# Mutations in a minibinder against a *Mycobacterium simiae* DUF732 protein

## The starting design

The starting design is a 79-residue, three-helix minibinder directed at a DUF732 domain-containing protein from *Mycobacterium simiae*. All structures and effects on binding are computed rather than measured, each effect being a judgment of a predicted interface.

Target sequence: MRTLALLGIAALTTISGPLAHADPDGTGDSAFLATVRGAGIAFTDPDQAIASAKTVCELIGAGKPGPELVGDLIRNNPRLTTDQATRFVGISAKYYCPQQLTDTQASAR

Starting binder sequence: SQEARDYRALRRISRRWTRHLTRALDGKGSQKDAERDLREYLEIAERLKIKPSPKSRRLLRKLFRDARKAGILDPGVDD

The two are predicted to dock like this:
Amino acid sequence: MRTLALLGIAALTTISGPLAHADPDGTGDSAFLATVRGAGIAFTDPDQAIASAKTVCELIGAGKPGPELVGDLIRNNPRLTTDQATRFVGISAKYYCPQQLTDTQASAR
Amino acid sequence: SQEARDYRALRRISRRWTRHLTRALDGKGSQKDAERDLREYLEIAERLKIKPSPKSRRLLRKLFRDARKAGILDPGVDD
């Protein structure tokens, strides 16, 4: 008499990763860096790219309009294309201040 | 006044730019729509003589200079 019918199905239940070892400094940072590189924006210092993105968010949060910031980037970085500057600002906001992309600050008053 | 109308236009264009860019990032539209908004924005901003802020003036400058010095050529140059 053999009762082995229950052993055939338990093959794919290992989805329970402990989140305690998630990268605490790089969870959003790694995705941000990959997205920036995929947009054709080259850099050698990932910490500087992340700091620049946070500066983008600081400026927008202080009331600087996004298109004005893009214009500043193009004027101060002659080798940076309009497309790259626009993508960097948009990607930075998406990862570090996504609430700024919803026009939420324009709904006050 | 024309100046007041120009500032109102800048605010309107900025909101439109944000919507178009958000759609492009979500795969629901073209970044070209945001680029059109940007050109319109910058034409008016130039008329108003709006200057870069000090913090934004240096933003990204070191990042791209270091990549260039490390042998990574100009970003965005497409062959």

Binder helices 1 and 2 lie against a target surface that includes Pro67, Val70, Gly90 and Leu101. Helix 3 runs past target Ser52, Thr55, Leu73 and Phe88, and the loop after it reaches target Ala42 and Thr44. Mutations always refer to the binder, and each mutant is built on and compared with the incumbent, the best design so far.

## Helix 3 and its contacts alongside helix 2

Under Leu60Arg, the predicted affinity of the binder moves upward. Leucine packs against target Leu73 and Phe88, whereas arginine, in a shifted pose, forms a salt bridge with target Asp72. Binder Lys62 also gains a hydrogen bond to target Thr55. The charge pairing plausibly helps, though its effect cannot be separated from the repositioning. This mutant becomes the incumbent.

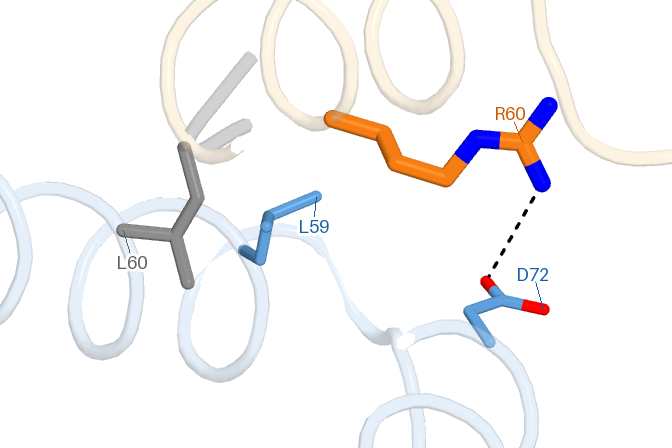
Leu60Arg near target Leu59 and Asp72, with the old binder laid onto the new pose, the old side chain gray, the new one orange and target residues blue. The close-ups each come from a single predicted structure, whose polar contacts are dashed; the text goes by what most predictions agree on, which may be fewer bonds.

Leu38Gln/Ala67His/Ala70Lys is evaluated for its effect on binding, and the computed call is strongly unfavorable. Gln38 keeps leucine's contacts with target Pro67 and Val70, but the pose shifts and neither His67 nor Lys70 holds a steady contact. The alanines they replace make backbone hydrogen bonds, Ala67 to target Ser52 and Ala70 to target Thr44 and Asp45. Larger side chains may prevent so close an approach, although no mutation is isolated here.

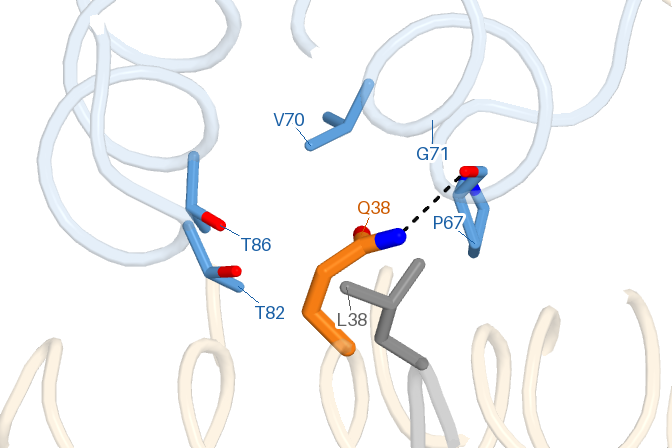
Leu38Gln among target Pro67, Val70, Gly71, Thr82 and Thr86.

It seems from the prediction that Phe64His binds much less strongly than the incumbent. Phenylalanine rests on target Asp72, Leu73 and Asn76. Histidine loses Asp72 but hydrogen-bonds to Asn76, which apparently does not compensate for a smaller, more polar ring.

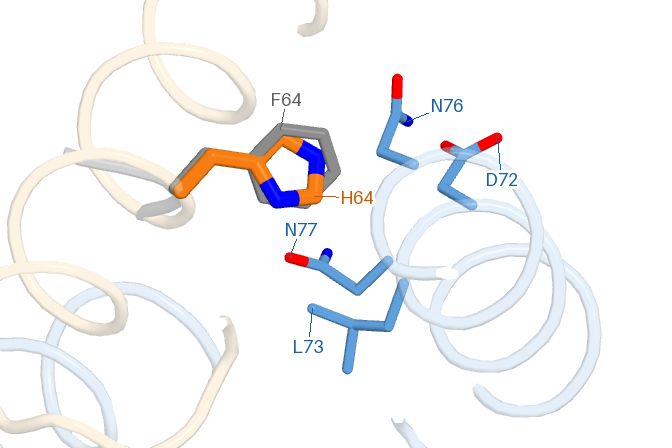
Phe64His beside target Asp72, Leu73, Asn76 and Asn77.

The Leu38Phe/Leu42Val/Arg60Glu mutant should, by prediction, bind less tightly than the incumbent. Phe38 extends its packing to target Gly71, Ile74 and Thr82, while the shorter Val42 no longer reaches Gly71. Glu60 pairs with target Lys64 but puts a negative charge beside Asp72, arginine's former partner. Repulsion and lost packing could both contribute.

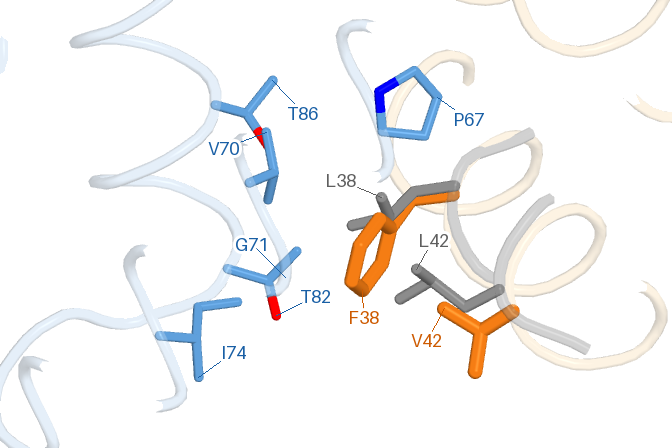
Leu38Phe/Leu42Val with target Pro67, Val70, Gly71, Ile74, Thr82 and Thr86.

With Arg19Met/Lys62Tyr/Leu63Asp, predicted affinity drops sharply. Position 19 has little contact either way, and Tyr62 trades target Thr55 for Ser52. Leu63 lies against target Ser52, Thr55, Val56 and Leu59, whereas Asp63 only hydrogen-bonds to Thr44. The pose shifts and binder Arg60 loses its salt bridge. A charge on this partly hydrophobic surface is a likely liability, but is not tested alone.

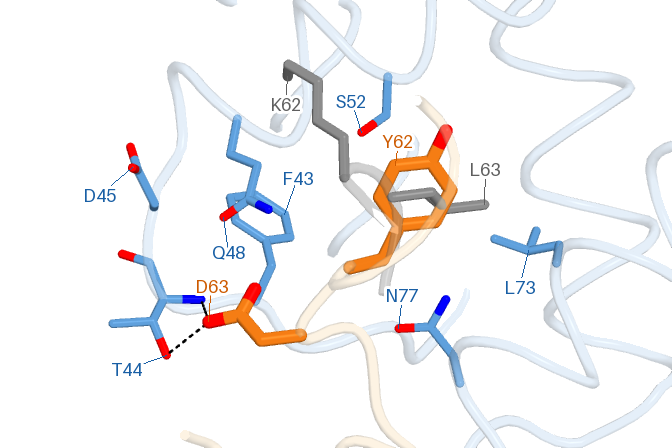
Leu63Asp/Lys62Tyr near target Thr44, Gln48 and Ser52, with the old binder laid onto the new pose.

## The C-terminal loop and the approach from helix 3

Under Leu73Ala, computed affinity moves steeply downward. Binder Leu73 packs on target Asn77; alanine gives this up and makes a backbone hydrogen bond with target Ala42. Neighboring binder Ile72 also loses target Ile41, suggesting that the leucine helps seat the loop.

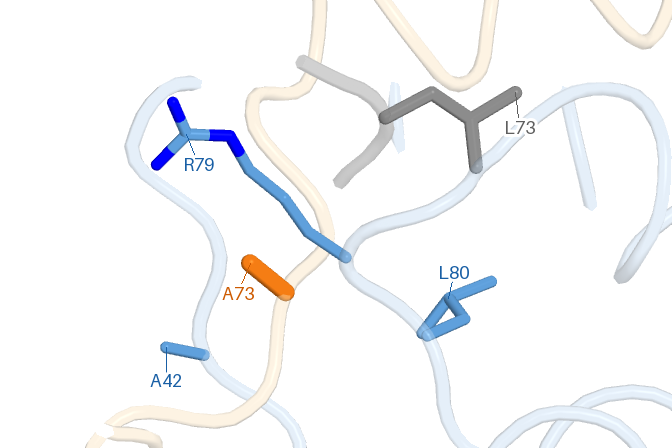
Leu73Ala near target Ala42, Arg79 and Leu80, with the old binder laid onto the new pose.

For Glu35Gln/Ala70Val/Leu73Ala, the computed call is strongly unfavorable. Gln35 turns a like-charge encounter with target Asp83 into a hydrogen bond. However, Val70 loses alanine's backbone hydrogen bonds and only grazes target Ala42, Ala73 has no lasting contact, and the pose shifts. Since Leu73Ala alone is heavily penalized, the effects of the other mutations remain unresolved.

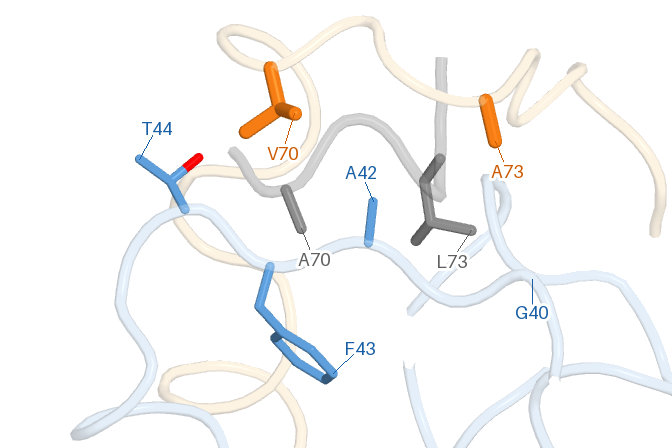
Ala70Val/Leu73Ala near target Gly40, Ala42, Phe43 and Thr44, with the old binder laid onto the new pose.

The Asp26Met/Arg60His/Phe64Met mutant appears in the model to bind far less strongly than the incumbent. Met26 forfeits a salt bridge with target Lys94, and His60 forfeits the one with target Asp72 while hydrogen-bonding to Asn76. Met64 still touches target Leu73 and Asn76 but not Asp72. Lost charge pairing and the missing aromatic ring may share responsibility.

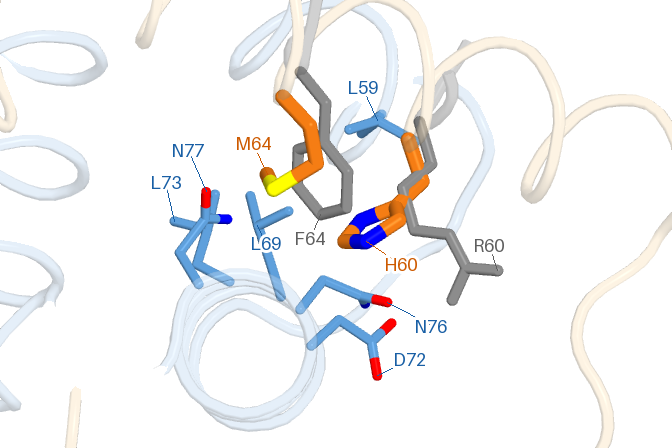
Phe64Met/Arg60His with target Leu59, Leu69, Asp72, Leu73, Asn76 and Asn77.

Leu73His is expected to bind much less tightly than the incumbent. Histidine leaves target Asn77 for hydrogen bonds with Ala42 and Arg79, and binder Ile72 loses target Ile41 and Phe43. As with alanine, new polar contacts seem a poor exchange for the loop arrangement that leucine supports.

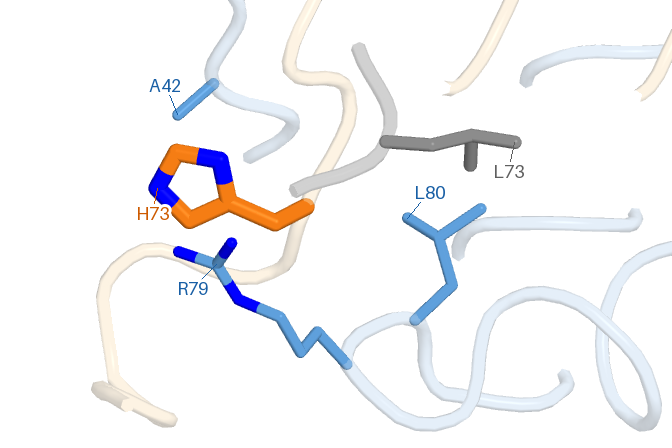
Leu73His near target Ala42, Arg79 and Leu80, with the old binder laid onto the new pose.

With Ala70Asn, affinity will probably decrease a great deal, according to the model. Asparagine keeps target Gln48 but loses Ala49 and the backbone hydrogen bonds to Thr44 and Asp45. The pose shifts, drawing binder Leu63 away from target Thr55 and Val56. This single mutation supports the inference that position 70 has room only for a small side chain.

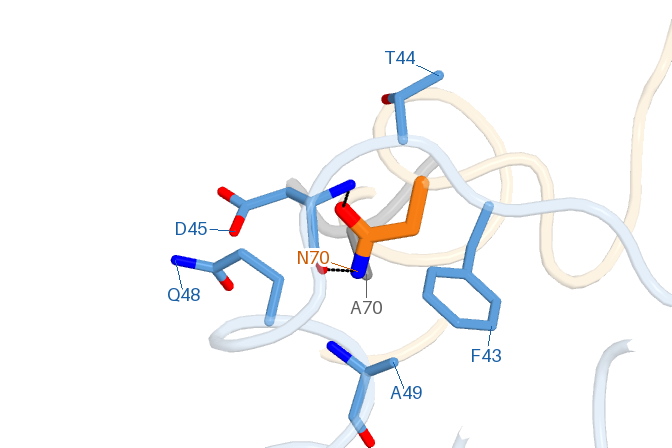
Ala70Asn beside target Phe43, Thr44, Asp45, Gln48 and Ala49.

## The two ends of helix 3 and the tail

Under Ser56Glu, predicted affinity rises. Serine only brushes target Leu59 and Lys64, while the longer glutamate forms salt bridges with target Lys64 and Arg109. These appear to outweigh its proximity to the target's acidic Glu68 and Asp72. The mutant becomes the incumbent.

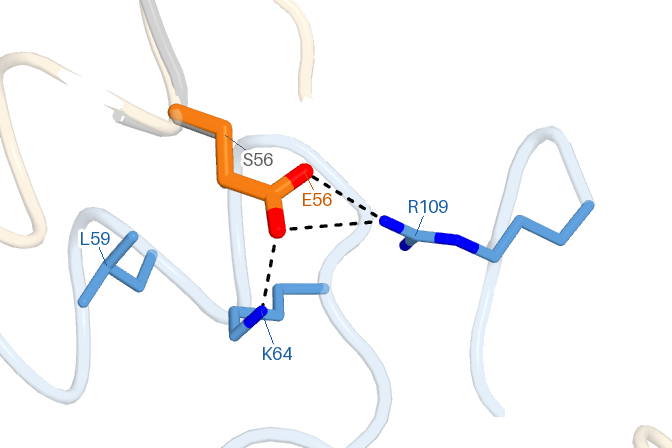
Ser56Glu with target Leu59, Lys64 and Arg109.

For Val77Ala, the computed call is neutral. Neither side chain maintains contact with the target, consistent with a tail position outside the interface. The incumbent keeps valine.

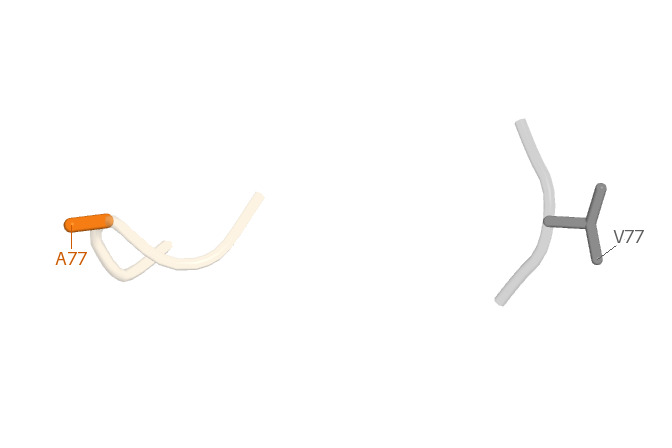
Val77Ala, with the old binder laid onto the new pose and no target residue close enough to draw.

Phe64His, now on the Glu56 background, seems in the model to bind less strongly than the incumbent. Histidine retains target Asn76 but loses both Asp72 and Leu73. The penalty is milder than before, yet again suggests that histidine covers this surface less well than phenylalanine.

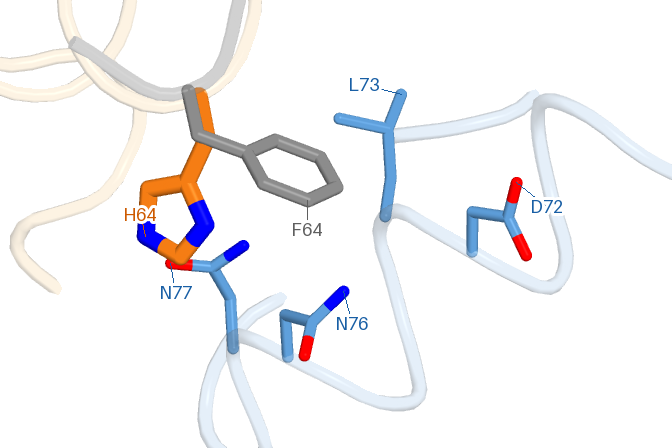
Phe64His on the Glu56 background, beside target Asp72, Leu73, Asn76 and Asn77.

## Packing and charge across the three helices

The Thr22Val/Gln31Met/Asp66Ala mutant is expected to bind more tightly than the incumbent. Val22 packs on target Leu101, which threonine only grazes. Met31 gives up glutamine's hydrogen bonds to target Asp83 and Arg87 but stays against Thr86 and Arg87. Ala66 keeps target Ala51 and Ser52 and adds a backbone hydrogen bond to Ser52, while binder Lys62 gains a salt bridge with target Glu58. Less polar side chains may suit these packed sites, though none can be credited individually. All three mutations are carried forward.

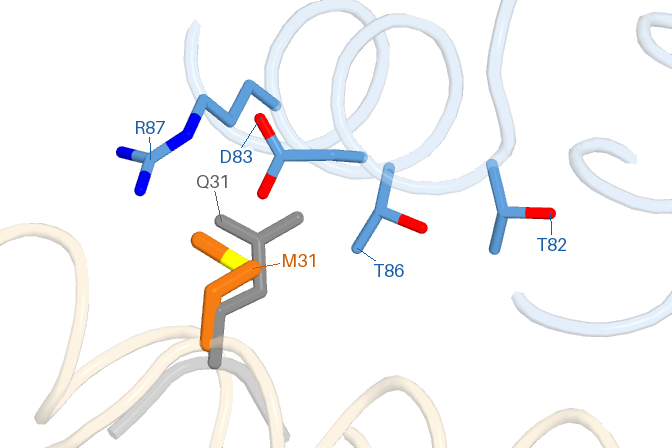
Gln31Met with target Thr82, Asp83, Thr86 and Arg87.

With Leu38Met, predicted affinity stays put. Methionine preserves the packing on target Pro67 and Val70 and also reaches Ile74 and Thr82, but binder Ser14 and Leu42 lose contacts. Either hydrophobic side chain seems adequate, and leucine remains.

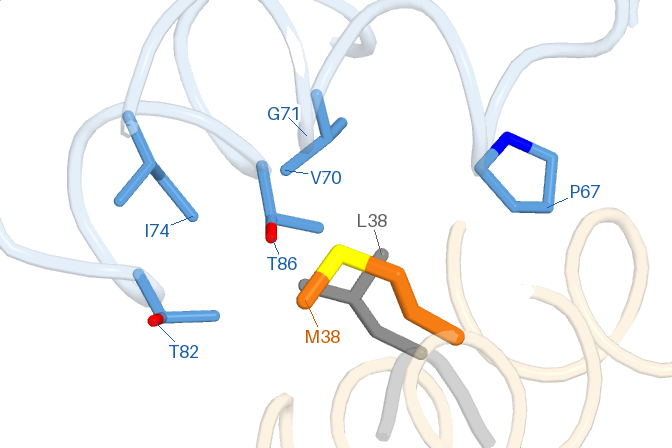
Leu38Met among target Pro67, Val70, Gly71, Ile74, Thr82 and Thr86.

Under Tyr41Trp, computed affinity does not appreciably move. Tryptophan covers target Pro65, Pro67 and Glu68 as tyrosine does, without the hydrogen bond to Glu68. Ring packing may therefore matter more than the hydroxyl. Tyrosine is retained.

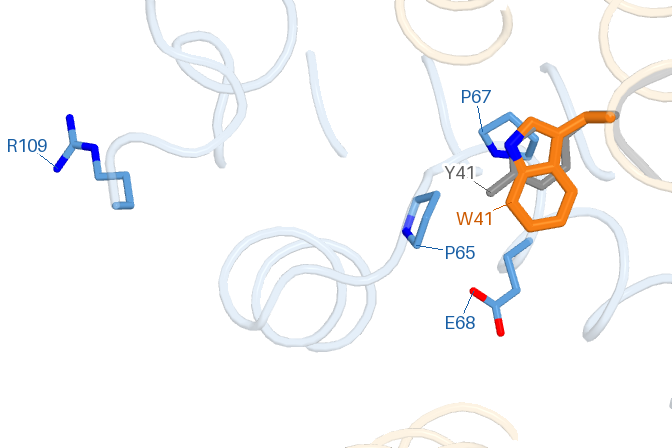
Tyr41Trp with target Pro65, Pro67, Glu68 and Arg109.

The predicted effect of Phe64Tyr on binding is neutral. Tyrosine stays on target Leu73 and replaces the packing on Asp72 and Asn76 with a hydrogen bond to the Asp72 backbone. Taken with the histidine results, this suggests that a six-membered aromatic ring is the useful feature. The incumbent keeps phenylalanine.

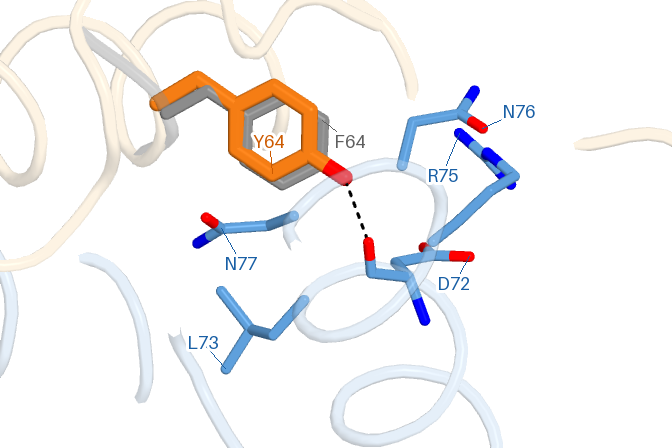
Phe64Tyr beside target Asp72, Leu73, Arg75, Asn76 and Asn77.

The Leu59Lys mutant appears in the model to bind about as strongly as the incumbent. Both side chains pack on target Glu58 and Leu59, and lysine forms no salt bridge with Glu58. Its aliphatic stem presumably stands in for leucine. The mutation is not adopted.

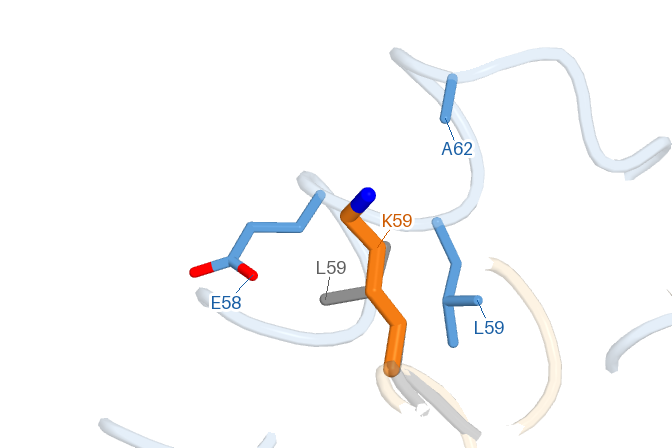
Leu59Lys with target Glu58, Leu59 and Ala62.

Glu35Asp is expected to bind about as well as the incumbent. The shorter aspartate loses target Thr82 and still places a negative charge near Asp83, so the Thr82 contact seems to contribute little. Glutamate stays.

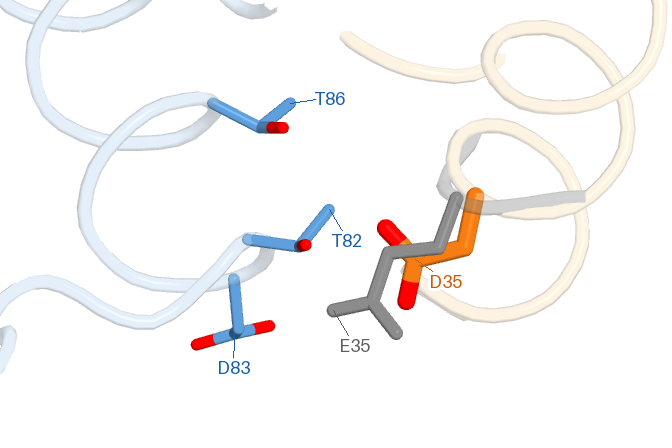
Glu35Asp near target Thr82, Asp83 and Thr86.

## The resulting interface

The best design carries Thr22Val/Gln31Met/Ser56Glu/Leu60Arg/Asp66Ala. Its interface is modelled with confidence, and its predicted binding is far better than that of the starting design.

Final binder sequence: SQEARDYRALRRISRRWTRHLVRALDGKGSMKDAERDLREYLEIAERLKIKPSPKERRLRRKLFRAARKAGILDPGVDD

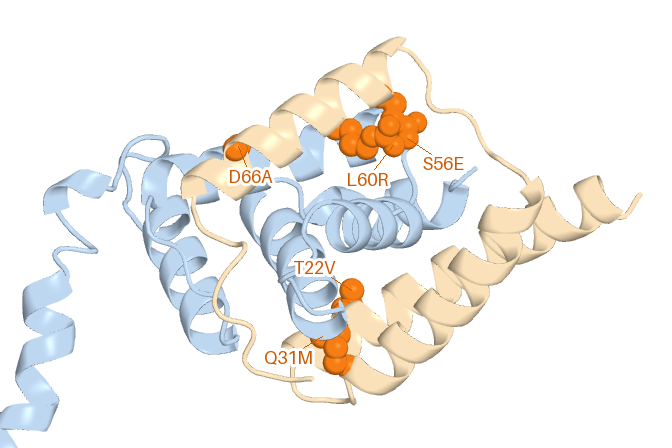
The whole final complex, with the target pale blue, the binder pale orange and the side chains that differ from the start as orange spheres.

The predictions favor matched charges along binder helix 3, with Arg60 facing target Asp72 and Glu56 facing target Lys64. They also favor phenylalanine or tyrosine at binder position 64, against target Leu73. Alanine at position 70 lets the backbone meet target Thr44 and Asp45, and leucine at position 73 appears to keep binder Ile72 on target Ile41 and Phe43.

On helix 2, the target surface around Pro67 accepts leucine or methionine at position 38 and tyrosine or tryptophan at position 41. Nonpolar Val22, Met31 and Ala66 are favored as a group, while positions 35, 59 and 77 tolerate the single mutations tried there.

The predictions argue against histidine at binder position 64, alanine or histidine at 73, and larger side chains at 70. With less certainty, because these changes occur only in combinations, they also disfavor an acid at 60 or 63. New hydrogen bonds do not appear to repay the loss of close packing at this target.